# Shaping a minibinder against a SEL1-like repeat protein

Our starting design was a minibinder of 79 residues, with two helices and a great deal of arginine, and the modelling could not settle on where it sat on its target. That target was a SEL1-like repeat protein from an unclassified Raoultella, or possibly one domain of it. Every structure and binding effect here was predicted by computation, not measured.

The target sequence: MAGLIILLAIIYIATNDRDSTLSKLKSAGENGNAEAQYALGLMYFYGEMLDVDYEQARAWYEKAAAQKMHRHSSILA

The starting design: ERRGGESRSERRRLIAIARRIIEPVARLGLRLIRREFRRRRRRGGNREEVAREERRARRRLLAAAEILTVLIEINIQSA

A script made each variant from the parent sequence, meaning the best design up to that point. All changes were to the binder.

## The binder's tail and two helices

The first variant changed A to Q at position 79, the binder's last residue, which had no assignable contacts in the unplaced parent. Predicted affinity stayed about level, and the parent was kept. Q79 found no lasting partner on the target, which probably explains the indifference.

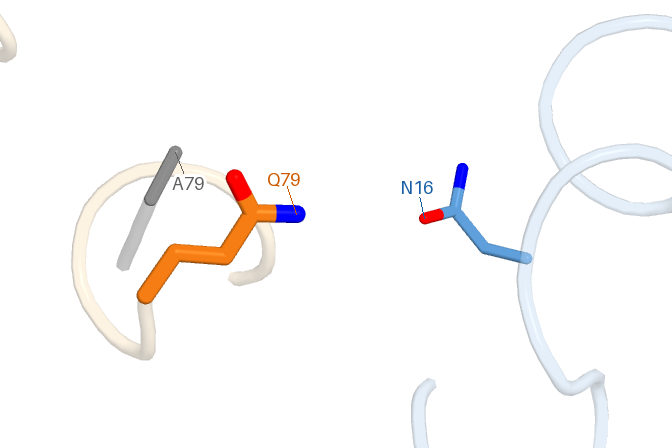
A to Q at position 79 is shown with target N16, with the old side chain in gray, the new one in orange and the target in blue. Only one of the repeated predictions is pictured each time, with dashes for its possible hydrogen bonds; the text counts only contacts that most of the models share.

Next came R to K at position 19 in the first helix, with A to V at position 63, V to E at position 70 and L to S at position 71 in the second. This variant was inferior by the score. It too lacked a reliable placement, so contacts could not tell us why.

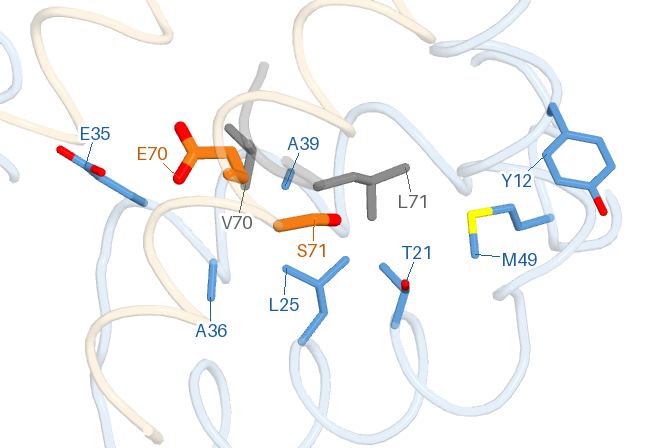
V to E at position 70 and L to S at position 71 appear among target residues including Y12, T21, E35 and A39.

Another variant combined R to L at position 19 and L to F at position 28, in the first helix, with R to E at position 60 and I to M at position 74, in the second. Predicted affinity decreased. The binder's position remained uncertain, and no single change could be blamed.

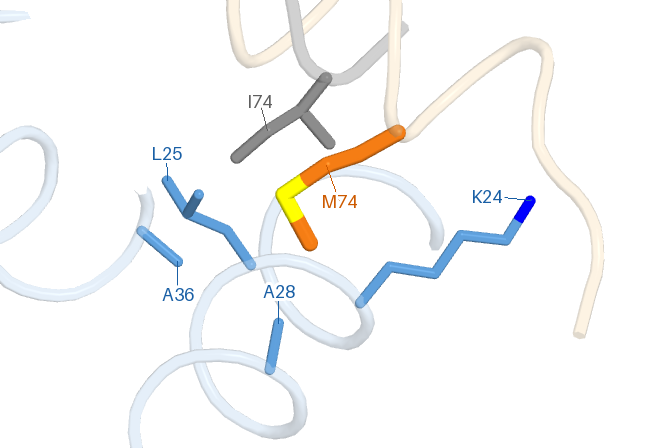
I to M at position 74 is shown with target K24, L25, A28 and A36.

Then we had I to R at position 21 in the first helix, R to I at position 59 and R to M at position 60 in the second, and S to H at position 78 in the tail. By the score, the result was inferior to the starting design. Again there was no dependable interface to interpret.

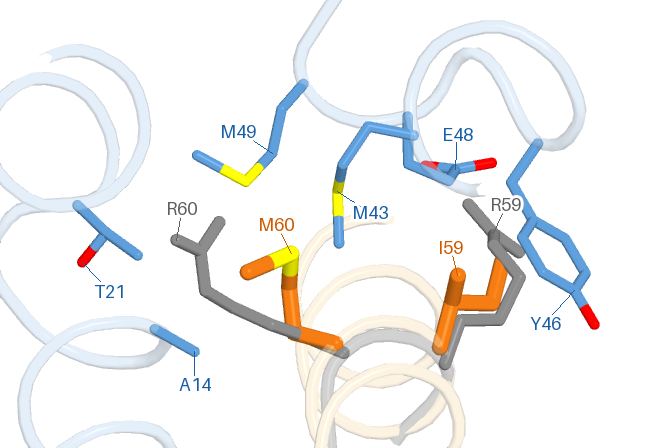
R to I at position 59 and R to M at position 60 are drawn near target M43, Y46, E48 and M49, with the old binder overlaid on the new pose.

Still on the starting design, a variant took G to E at position 29 in the first helix, E to K at position 73 and I to V at position 74 in the second, and S to D at position 78 in the tail. Predicted affinity increased greatly, and this became the parent sequence.

Now we had an interface to read. Binder E29 lay against target G3 and L4 and hydrogen-bonded to the backbone of L4 and I5. Those two residues begin a helix, where exposed backbone NH groups suit a carboxylate. Binder K73 formed a salt bridge with target E35, V74 nestled against target K24 and L25, and D78 also met K24. Any of these could have helped hold the binder in place, and this variant alone could not divide the credit.

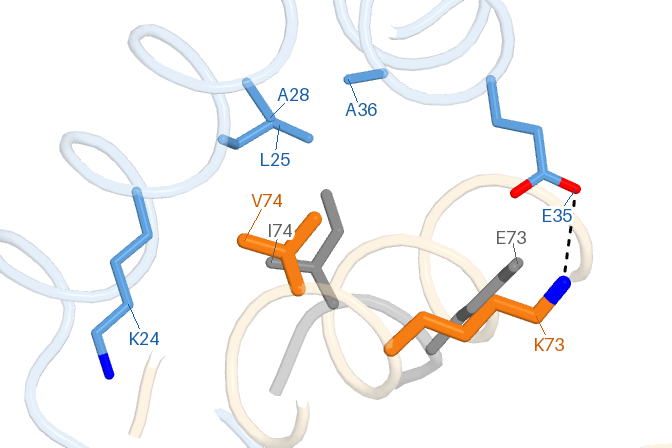
E to K at position 73 and I to V at position 74 are shown with target K24, L25, A28, E35 and A36.

## Along the second helix

From that parent came R to K at position 59, where the arginine had only grazed target Y46. The score was essentially unmoved, and the parent stayed. Lysine grazed the same tyrosine, so swapping one long, positive side chain for another seemed to matter little at this edge.

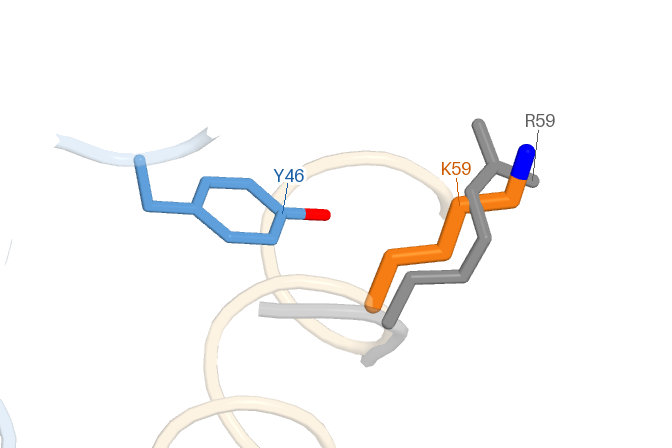
R to K at position 59 is shown beside target Y46.

The next change was I to F at position 72, whose isoleucine had rested on target Y12. The variant was inferior by the score. Phenylalanine still met Y12, but the neighbouring binder residue L71 lost its contact with target M49. The larger, stiffer ring may have disturbed the packing next door.

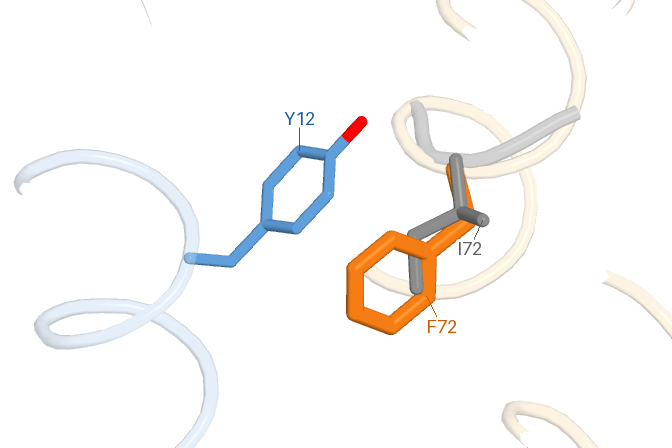
I to F at position 72 is shown beside target Y12.

Then came A to W at position 65, where alanine had been only just in reach of target I5. Predicted affinity decreased. For all its size, tryptophan made no more of that contact, and binder L68 came away from target Y12. The added bulk probably unsettled the helix's fit without adding useful packing.

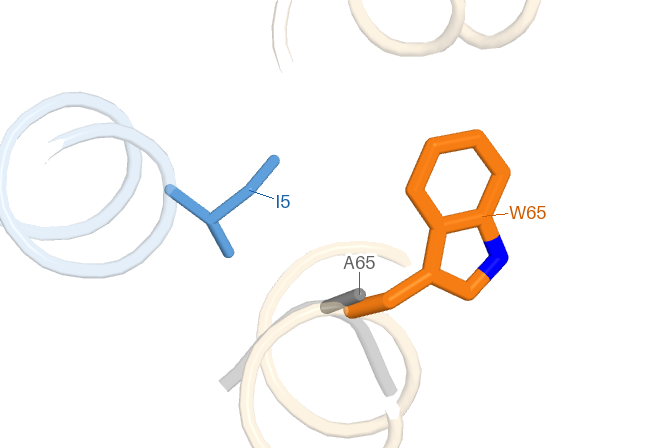
A to W at position 65 appears with target I5.

Another variant changed E to S at position 66. The glutamate had leaned on target Y38 and L42, with its negative charge close to that of target E35. Predicted affinity hardly changed, and the parent was retained. Serine removed the like-charge pairing but kept only a faint contact with L42, so the relief and the lost packing may have cancelled out.

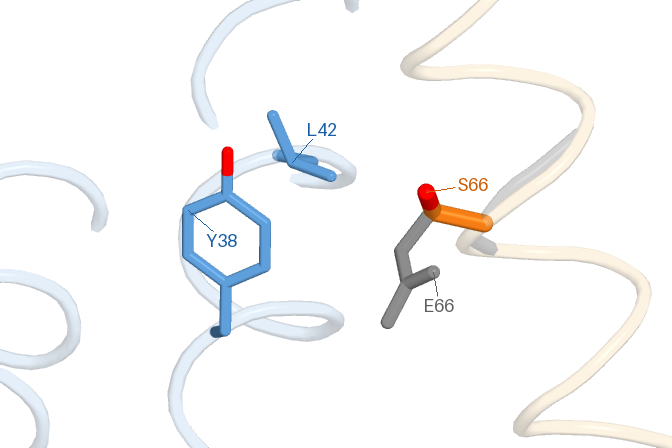
E to S at position 66 is shown with target Y38 and L42.

## The target's amino terminus and central helices

Back on the first helix, a variant changed E to K at position 29. The glutamate had touched target G3 and L4 and hydrogen-bonded to the backbone of L4 and I5. This one proved inferior by the score.

Lysine merely brushed target M1 and I5, and the binder shifted. Its R60 gained a hydrogen bond to the backbone of target Y46, but its V25, A26 and L28 lost their contacts with target L8, I5 and L4, respectively. A lysine side chain cannot accept hydrogen bonds from backbone NH groups, which likely cost the first helix its anchor.

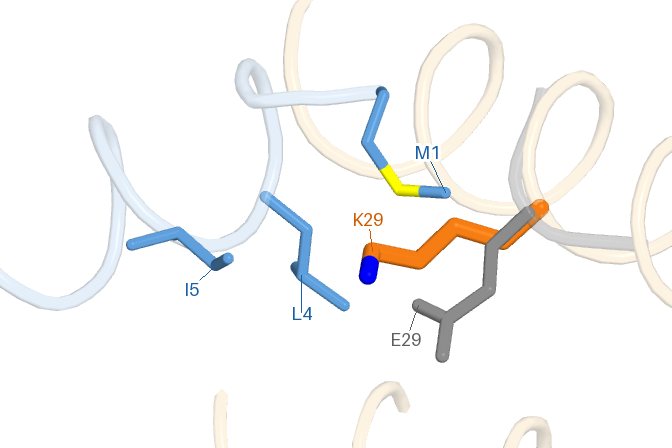
E to K at position 29 is drawn with target M1, L4 and I5, with the old binder overlaid on the new pose.

The following variant combined E to H at position 29, R to Q at position 60, A to F at position 64 and E to Q at position 66. In the parent, E29 had held the target backbone at L4 and I5, R60 had lain against target Y46, A64 against target I5, and E66 against target Y38 and L42. Predicted affinity decreased sharply, and the binder could no longer be placed reliably. Losing the carboxylate at 29 and crowding position 64 were both plausible causes, but we could not separate the changes.

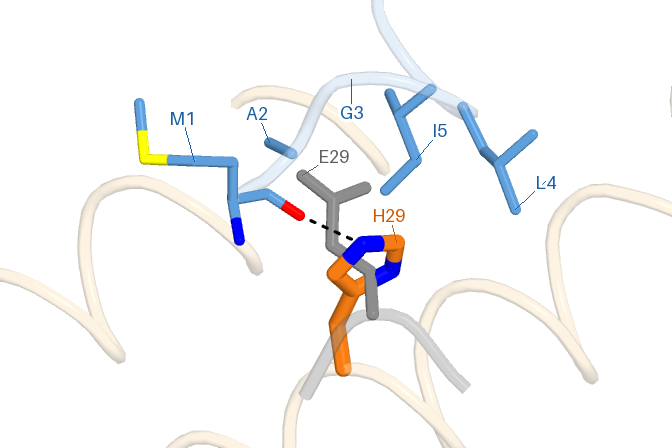
E to H at position 29 is shown with target residues M1 through I5.

Next was V to M at position 74, where valine had fitted against target K24 and L25. By the score, the variant was inferior. Methionine made only glancing contacts with target L25, A28 and N33. On the binder's other helix, V25 and L28 lost their packing on target L8 and L4, and E29 lost its hydrogen bond to target I5. A longer side chain here may have nudged the whole binder out of register.

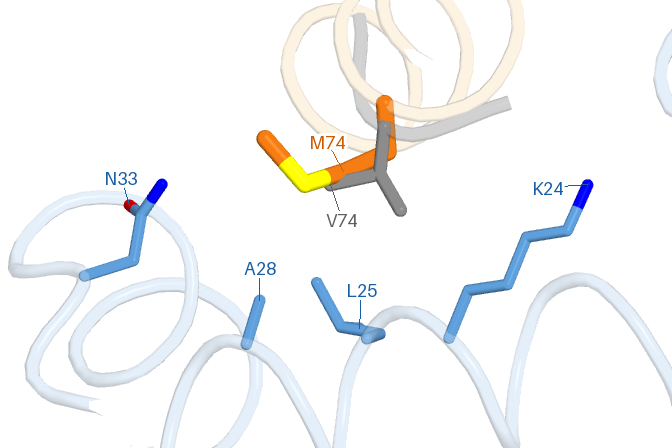
V to M at position 74 appears with target K24, L25, A28 and N33.

Then came E to H at position 66, again replacing the glutamate that lay on target Y38 and L42 near target E35. Predicted affinity increased, and H66 was carried forward.

Histidine hydrogen-bonded to the backbone of target E35 and packed against E35, Y38, A39 and L42. Binder V70 gained a contact with target A36, although binder N75 stopped packing on target Y12. Since serine had removed the charge without benefit, histidine's advantage probably came from removing it while also filling the site and supplying a hydrogen bond.

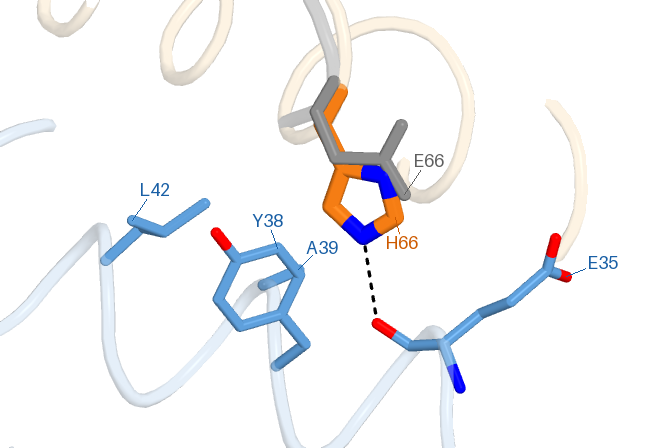
E to H at position 66 is shown with target E35, Y38, A39 and L42.

On that parent, the change was A to V at position 26, whose alanine had sat against target I5. The variant was superior by the score and became the parent sequence. Valine kept the same partner, so the contacts offered no clear explanation. Its extra methyl groups may simply have covered the hydrophobic isoleucine more fully.

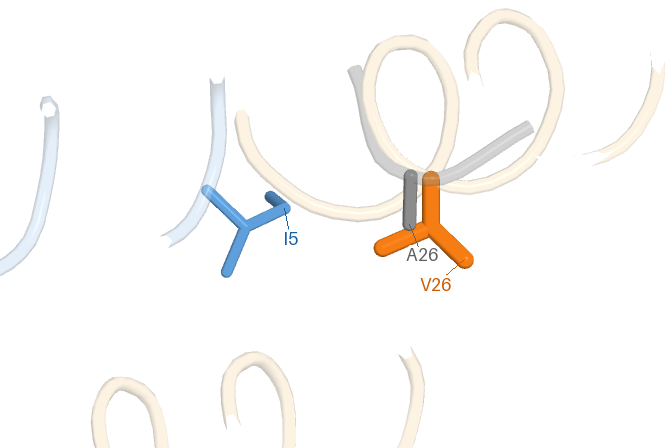
A to V at position 26 is shown beside target I5.

We then had K to E at position 73, restoring the starting residue where lysine had formed a salt bridge with target E35. There was a large decrease in predicted affinity. The glutamate held no stable contact with the target. This isolated one of the earlier group of changes and suggested that charge mattered here, since the reversal both removed an attraction and risked repulsion from E35.

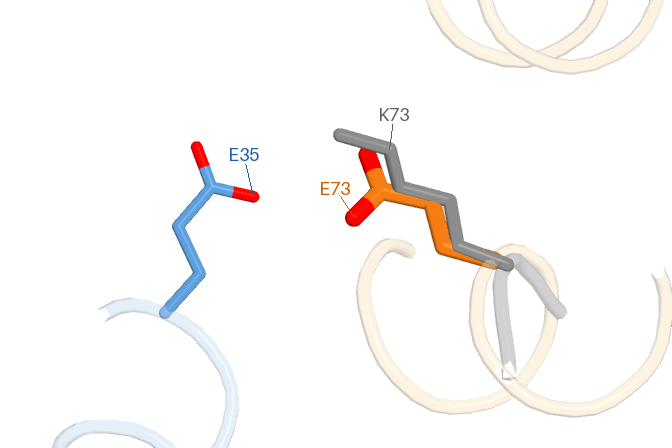
K to E at position 73 appears with target E35.

Another return to a starting residue was E to G at position 29, where glutamate had touched target L4 and bonded to the backbone of L4 and I5. The variant was far inferior by the score. Glycine scarcely reached target M1. Binder L32 picked up a contact with M1, but binder V25, V26 and R60 parted from target L4, I5 and I6, respectively. With both lysine and glycine falling short, the likeliest reading was that glutamate capped the target helix and steadied the surrounding packing.

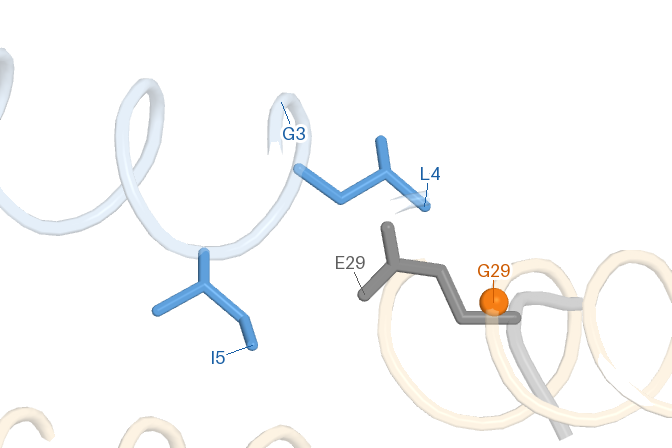
E to G at position 29 is shown with target G3, L4 and I5.

## The middle and start of the second helix

The next variant changed I to G at position 67, where isoleucine had lain against target L42, M43 and E48. Predicted affinity decreased steeply, and the modelling no longer found a convincing placement. Glycine removed a hydrophobic side chain and also tends to destabilize helices, so either effect could have contributed.

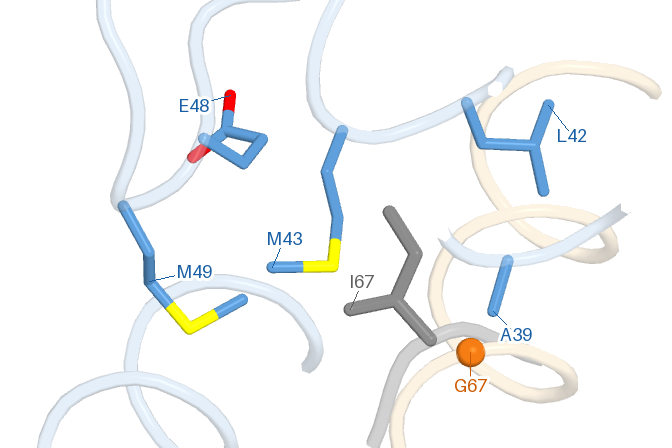
I to G at position 67 is shown with target A39, L42, M43, E48 and M49.

Earlier in that helix came E to A at position 49, a residue with no persistent target contact. The variant was about equal by the score, and the parent stood. Alanine made no steady contact either, consistent with a position outside the interface.

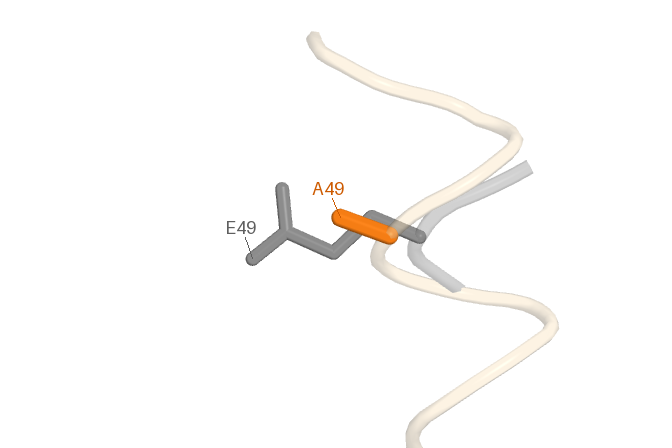
E to A at position 49 is shown with no target residue near enough to draw.

Another variant changed L to R at position 62, where leucine had no regular partner on the target. Predicted affinity remained much the same, and the change was not kept. Arginine found no partner either, and although binder R60 lost its contact with target I6, that loss apparently cost little.

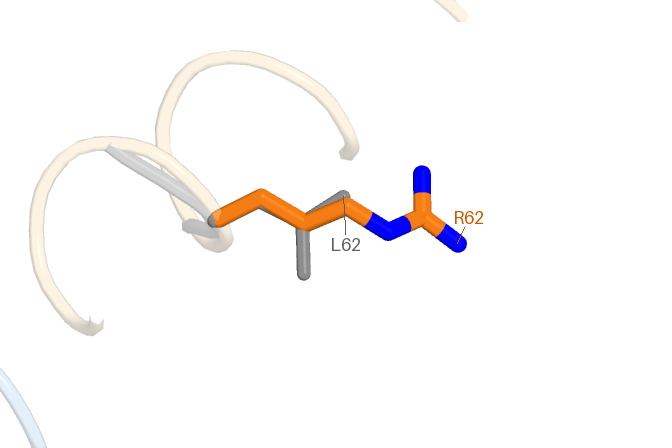
L to R at position 62 is shown without target residues, as none lay close enough.

## The interface as a whole

The best design was the parent that emerged from A to V at position 26. It also carried G to E at position 29, E to H at position 66, E to K at position 73, I to V at position 74 and S to D at position 78. It was far superior to the start by the score, and its interface was predicted with confidence.

Its sequence: ERRGGESRSERRRLIAIARRIIEPVVRLELRLIRREFRRRRRRGGNREEVAREERRARRRLLAAAHILTVLIKVNIQDA

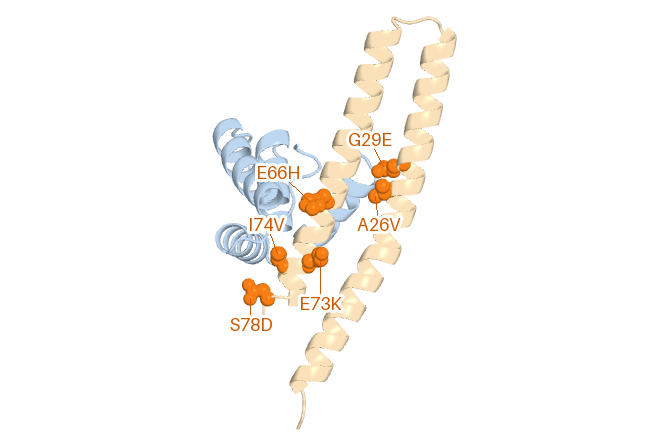
The whole final complex is shown with the target in pale blue, the binder in pale orange and the side chains that differ from the start as orange spheres.

So what did this target want from a binder? The predictions favored three polar anchors: glutamate at 29 to cap the target helix at L4 and I5, lysine at 73 to pair with target E35, and histidine at 66 to bond to the E35 backbone while covering target Y38, A39 and L42.

Around these they favored modestly sized hydrophobic side chains: valine at 26 against target I5, isoleucine at 67 against target L42 and M43, and valine at 74 against target K24 and L25. In the final model, binder L68, L71, I72 and N75 also gathered around target Y12, binder R60 formed a salt bridge with target E48, and binder D78 touched target K24, though of these positions only 72 was changed on its own.

The predictions argued against lysine or glycine at 29, a negative charge at 73, glycine at 67, and extra bulk in the form of tryptophan at 65, phenylalanine at 72 or methionine at 74. The single changes at 49, 59, 62 and 79 made little difference, leaving those as the likeliest places to vary the binder without losing predicted affinity.